Engineer: The target is a DUF1292 domain-containing protein from Agathobaculum: MDLIQHMRRLFAERNPDEMDIRLRVTYQDGTVLTGKYTALVGPLDNEPEIAEIDFYRDDNGALTGAYEDELADVEIME

The starting binder is a nanobody, numbered sequentially along its chain: EVQLVESGGGLVQPGGSLRLSCAASGFTFEDYFYSWVRQAPGKGLEWIGRIKPRGRAKYNPSLESLVTISRDNSKNTLYLQMNSLRAEDTATYYCARTFFSLADVGNVMDYWGQGTTVTVSS

Predicted structure:
């Protein structure tokens, strides 16, 4: 997916400055994780040049990065 | 209050090594990139590199063989290791908190430390 464009669309529908953003992250293999959004990494900061979204996993507390080529969807949770 | 405080500067001989620290407070350290930038006397700012939240750094190609950026999230501290120092490395060294801006579609440095001075002289 085009992660940067996807995230710009999500934040256009919500005000990111006002909240502790929580995510549901769906992987291409069907795996679903939930967690607290921490950061976005642009393609130029990765090798290969792909975007990444970072979050703390709810299930184990680990800081995790998901790359745009392994993602099926990202949603903001209430 | 967001604060970044550099330390570890001083006088070092050519060929020597030095490790600078940047202590952070007032925010969640692990949510950000961090950048190192330097300014030689009478010169403009020169970007050294940046480290992403999950640990890997990217460097100015002209400095990559001489520097290593690291972070310790448990200590809220950023480091710059410099080796094989030369007189041209004399500068004030700054750390800066950095994030990827969706509005700018790029990295932005929003808070800077006061700097620590390194002098390389025989």
């Amino acid at each position: 997916m085009d992660l940067i464009q996807h995230m710009r669309r999500l934040f256009a529908e919500r005000n990111p400055d006002e909240m502790d953003i929580r995510l549901r992250v769906t992987y291409q293999d069907g795996t679903v994780l939930t967690g607290k959004y921490t950061a976005l990494v642009g393609p130029l900061d990765n090798e290969p040049e792909i975007a990444e979204i970072d979050f703390y996993r709810d299930d184990n507390g680990a800081l995790t990065g998901a790359y745009e080529d392994e993602l099926a969807d990202v949603e903001i949770m209430e | 209050e967001v604060q970044l405080v550099e330390s570890g500067g001083g006088l070092v001989q050519p060929g020597g090594s030095l490790r600078l620290s940047c202590a952070a407070s007032g925010f969640t350290f692990e949510d950000y990139f961090y950048s190192w930038v330097r300014q030689a006397p009478g010169k403009g700012l020169e970007w050294i590199g940046r480290i992403k939240p999950r640990g890997r750094a990217k460097y100015n190609p002209s400095l990559e063989s001489l520097v290593t950026i690291s972070r310790d999230n448990s200590k809220n501290t950023l480091y710059l290791q410099m080796n094989s120092l030369r007189a041209e490395d004399t500068a004030t060294y700054y750390c800066a908190r950095t994030f990827f801006s969706l509005a700018d579609v790029g990295n932005v440095m929003d808070y800077w430390g006061q700097g620590t001075t390194v002098t390389v002289s025989s």

What is the site like?

Analyst: The target offers a helix bearing I4, M7, R8 and F11, strands with nonpolar L40 and V41 and acidic E52 and D54, and a loop carrying D45. All structures and binding outcomes here are computational estimates, and none has been measured.

Engineer: Is the binder weaker or stronger with R54H in CDR2?

Analyst: Much weaker, by prediction. The arginine forms a salt bridge with target E52 and lies against D54, L63, T64 and G65. Histidine, shorter and mostly neutral, probably cannot replace it, and no reliable pose emerges.

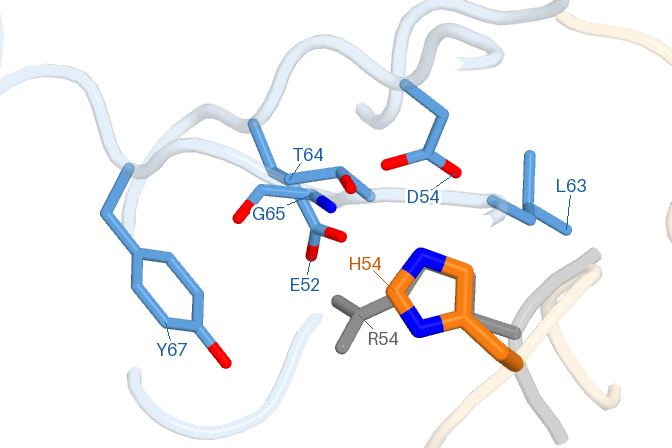
R54H, with the old side chain gray, the new one orange, and target residues including E52, D54 and L63 blue. Only one of the repeated predictions is pictured each time, with dashes for its possible hydrogen bonds; a bond that most other predictions lack is treated as absent in the text.

Engineer: Could R54T give a tighter hold?

Analyst: No, a far looser predicted hold, with no dependable placement. Threonine also lacks the reach and charge to pair with target E52.

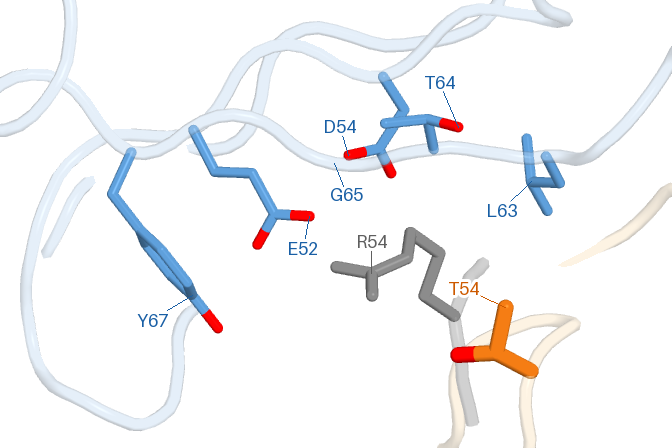
R54T with target E52, D54 and L63.

Engineer: How does F100I in CDR3 affect the bound state?

Analyst: The modelled complex is greatly destabilised. Phenylalanine rests against target I4, L40 and G42. The variant's pose is uncertain, but isoleucine is nonpolar too, so shape probably matters.

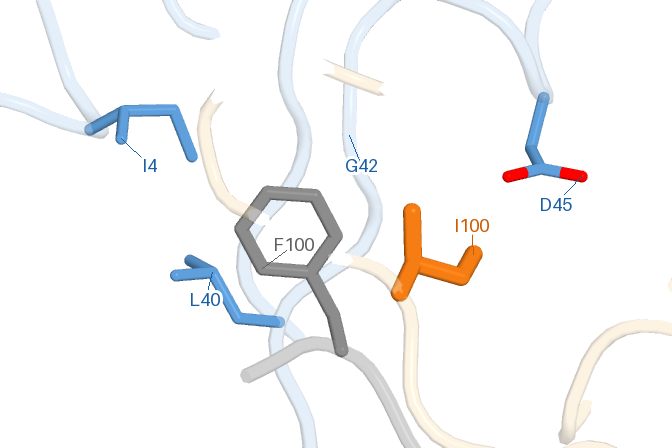
F100I laid onto the baseline pose, with target I4, L40 and G42.

Engineer: Weaker or stronger with E30F in CDR1 and P53Q in CDR2?

Analyst: Predicted binding is much weaker. Binder E30 hydrogen-bonds to target Y56, while P53 grazes target A39, V41, D54 and L63. Phenylalanine's side chain cannot make that bond, but without a trustworthy pose or separate trials, neither mutation can be singled out.

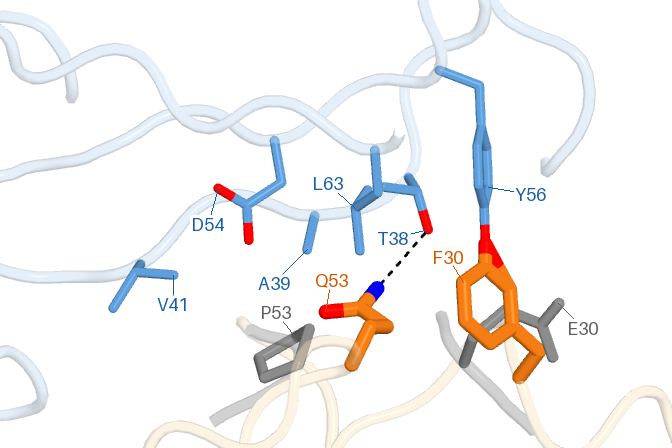
E30F and P53Q with target A39, V41, D54 and Y56.

Engineer: Could N107V in CDR3 tighten the hold?

Analyst: No, it is expected to loosen greatly. Asparagine hydrogen-bonds to target D45. Valine has no side-chain donor, which may be why the binder finds no convincing position.

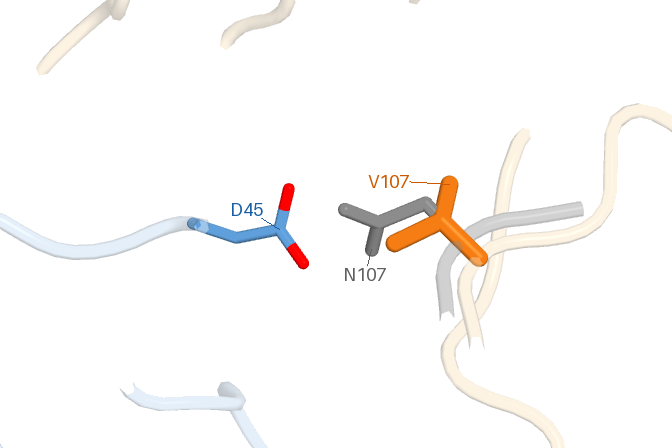
N107V with target D45.

Engineer: What does F100M do to the bound state?

Analyst: It is strongly destabilised in the prediction, and the pose is unresolved. A flexible chain apparently cannot replace the flat ring against target I4, L40 and G42.

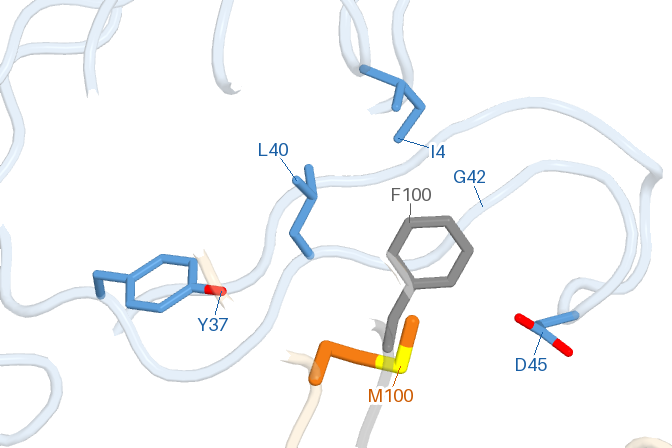
F100M with target I4, Y37, L40 and G42.

Engineer: Is binding weaker or stronger with K58F in CDR2 plus N107D?

Analyst: Far weaker, as computed, with no clear pose. Binder K58 hydrogen-bonds to the backbone of target L44 and leans on D45, the partner of binder N107. Together the mutations remove a positive charge and add a negative one, plausibly a poor match for this acidic loop.

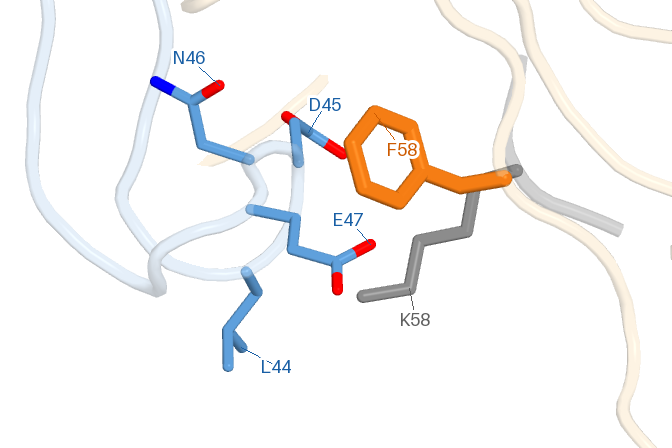
K58F with target L44, D45, N46 and E47.

Engineer: Could F33P in CDR1 with L102D in CDR3 improve the grip?

Analyst: No, the predicted grip is far looser and the placement doubtful. Binder F33 touches target V41 and D45, and L102 nestles among target M7, R8, F11 and L40. Burying aspartate there is probably costly, though the proline may contribute too.

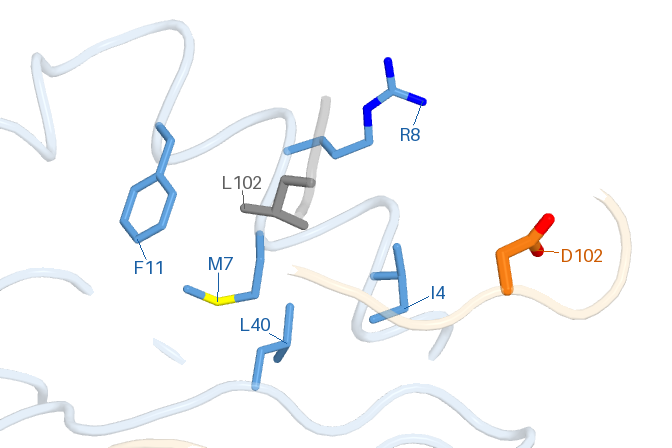
L102D laid onto the baseline pose, with target M7, R8, F11 and L40.

Engineer: How would you characterise the impact of N107Q?

Analyst: The computed complex is much less stable and lacks a credible pose. Glutamine keeps the amide but is longer, suggesting that the bond to target D45 needs precise spacing.

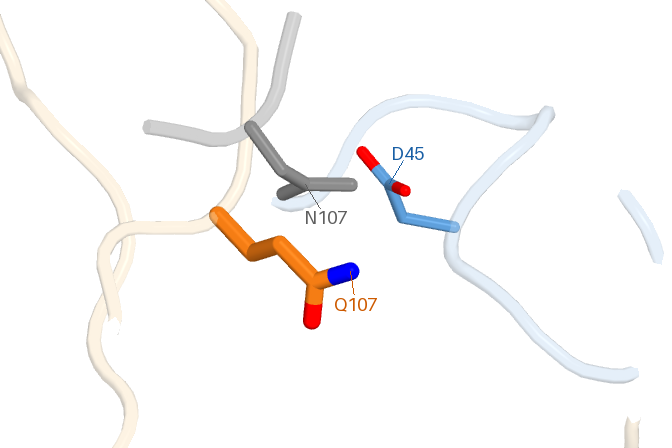
N107Q with target D45.

Engineer: Weaker or stronger with F33P alone?

Analyst: Much weaker in the prediction, so this mutation does damage even without L102D. Proline removes the ring lying on target V41 and D45 and may distort the backbone, though the pose is too uncertain to tell.

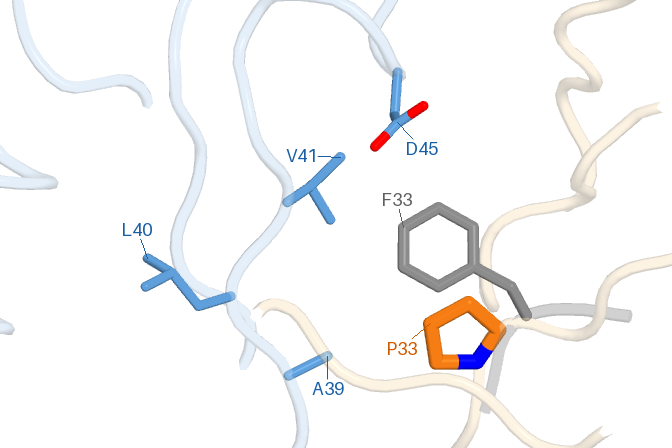
F33P with target A39, L40, V41 and D45.

Engineer: Could R54H together with V105W in CDR3 give a tighter hold?

Analyst: No, a far looser modelled hold, without a settled pose. Binder V105 touches target R8, and R54 pairs with target E52. R54H alone already causes a large loss, so this trial says little about tryptophan.

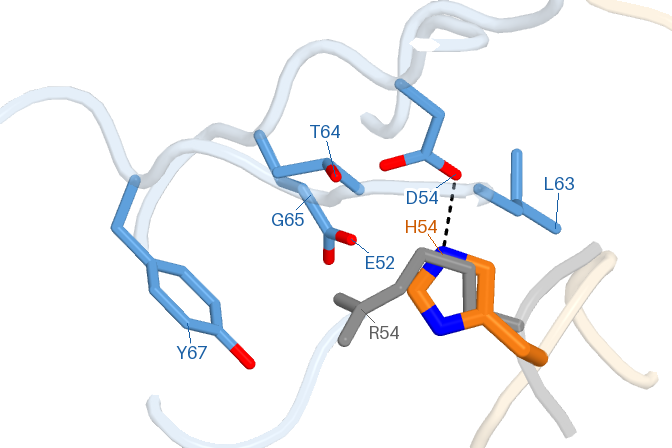
R54H with target E52, D54, L63 and Y67.

Engineer: How does the bound state respond to F100H?

Analyst: It is predicted to be heavily destabilised, with no reliable geometry. Histidine is aromatic but smaller and more polar, probably a poor partner for target I4 and L40.

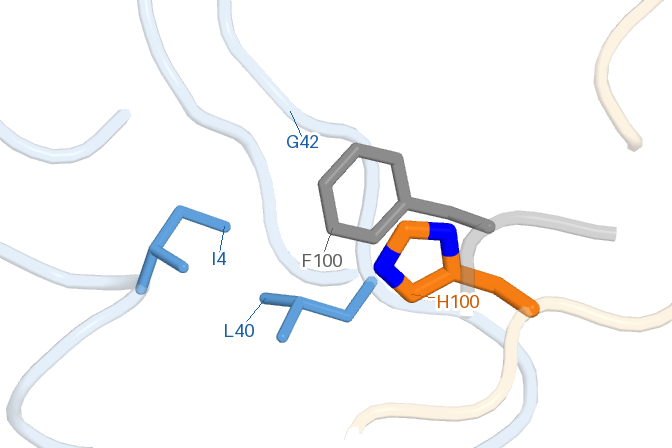
F100H with target I4, L40 and G42.

Engineer: Weaker or stronger with L102I?

Analyst: Weaker, by prediction, so the starting design remains the baseline. Isoleucine still meets target M7, R8, F11 and L40 and adds a backbone hydrogen bond to R8. Those contacts do not explain the loss, although the different branching may fit less well.

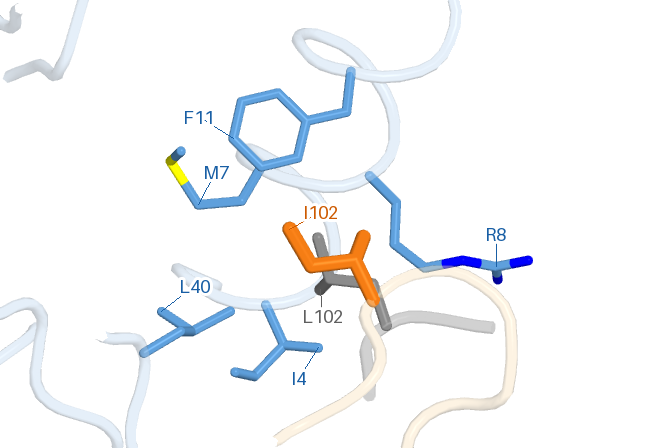
L102I with target M7, R8, F11 and L40.

Engineer: Could E30S tighten the hold?

Analyst: Yes, the predicted hold is tighter, and E30S enters the baseline. Both residues hydrogen-bond to target Y56, so the contacts leave the gain unexplained. Shedding a negative charge near an acidic surface may help.

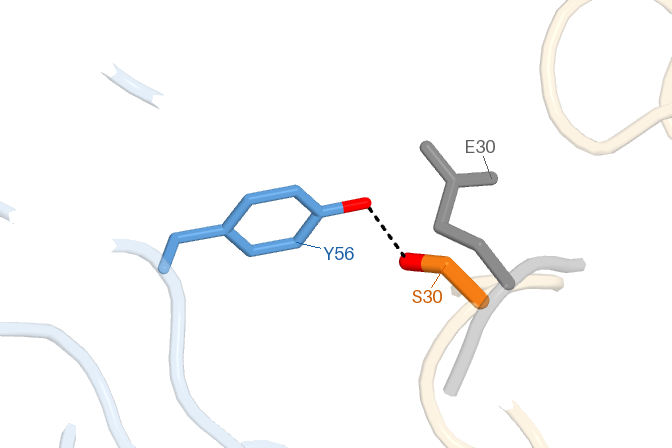
E30S with target Y56.

Engineer: What is the impact of D31M, next door in CDR1?

Analyst: The modelled bound state is stabilised, and D31M is carried forward with E30S. Either side chain sits against target T38. Methionine may be easier to bury there, and it removes another negative charge.

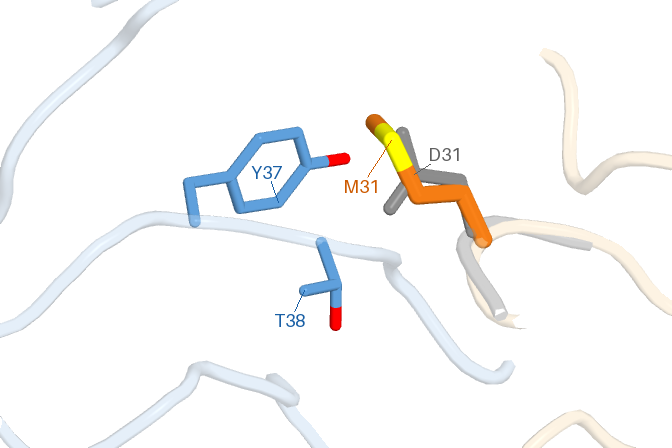
D31M with target Y37 and T38.

Engineer: Weaker or stronger with F33L plus A103E in CDR3?

Analyst: Stronger, as computed, and both join the baseline. Leucine keeps contact with target D45 but gives up V41, while E103 brushes target R8 where alanine has no steady contact. Binder K52 now touches target V41 and hydrogen-bonds to Y67, and binder K58 gains a hydrogen bond to the backbone of target N46. The smaller leucine may let CDR2 settle closer, but neither mutation is tried alone.

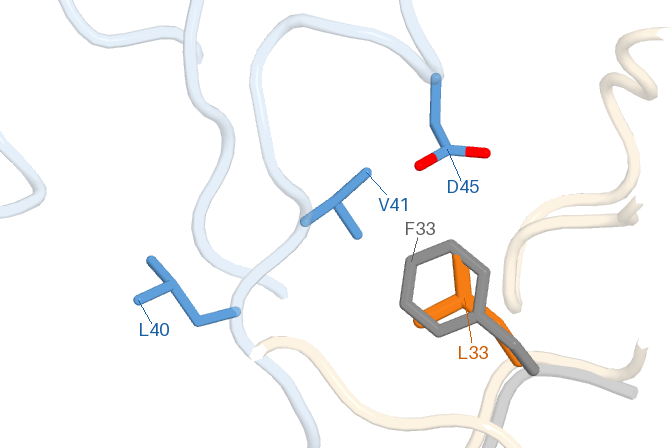
F33L with target L40, V41 and D45.

Engineer: Could P53M give a tighter hold?

Analyst: No, the expected hold is looser, so proline stays. Methionine makes fuller contact with target A39 and D54, and binder R54 gains a salt bridge to target D54, but binder K52 loses its bond to target Y67. That loss, or the loss of proline's rigidity, may outweigh the gains.

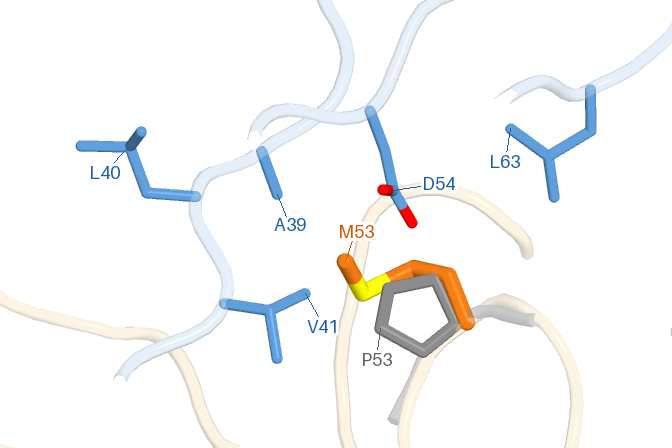
P53M with target A39, V41, D54 and L63.

Engineer: Which design ranks best overall?

Analyst: The one with E30S, D31M, F33L and A103E, which has a confidently modelled interface and far better predicted binding than the start: EVQLVESGGGLVQPGGSLRLSCAASGFTFSMYLYSWVRQAPGKGLEWIGRIKPRGRAKYNPSLESLVTISRDNSKNTLYLQMNSLRAEDTATYYCARTFFSLEDVGNVMDYWGQGTTVTVSS

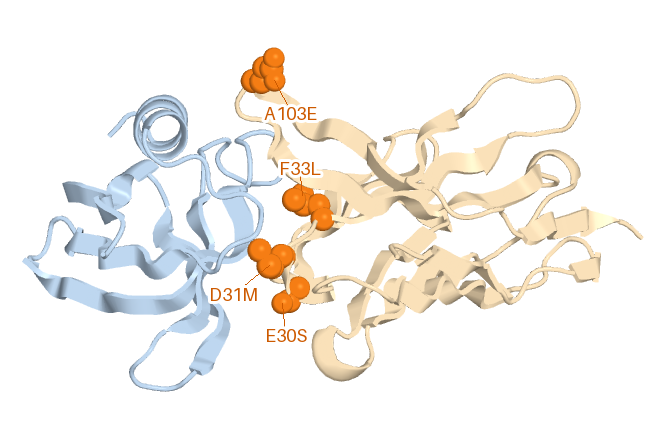
The final complex, with the target pale blue, the binder pale orange, and side chains that differ from the start as orange spheres.

Engineer: What does this target want from a binder?

Analyst: The predictions favor long, positive CDR2 side chains facing its acidic residues: binder R50 pairs with target D45, binder K52 and R54 with target E52, and binder K58 with target E47. In CDR3 they favor F100 and L102 against the target's helix and L40, and the short amide of N107 at target D45. In CDR1 they prefer a small polar serine at 30 and methionine at 31, along with leucine at 33 when accompanied by E103 in CDR3.

On the binder, they argue against shorter neutral residues at 54, proline at 33 and methionine at 53. Even similar side chains fare worse at 100, 102 and 107, so shape appears to matter there alongside chemical class.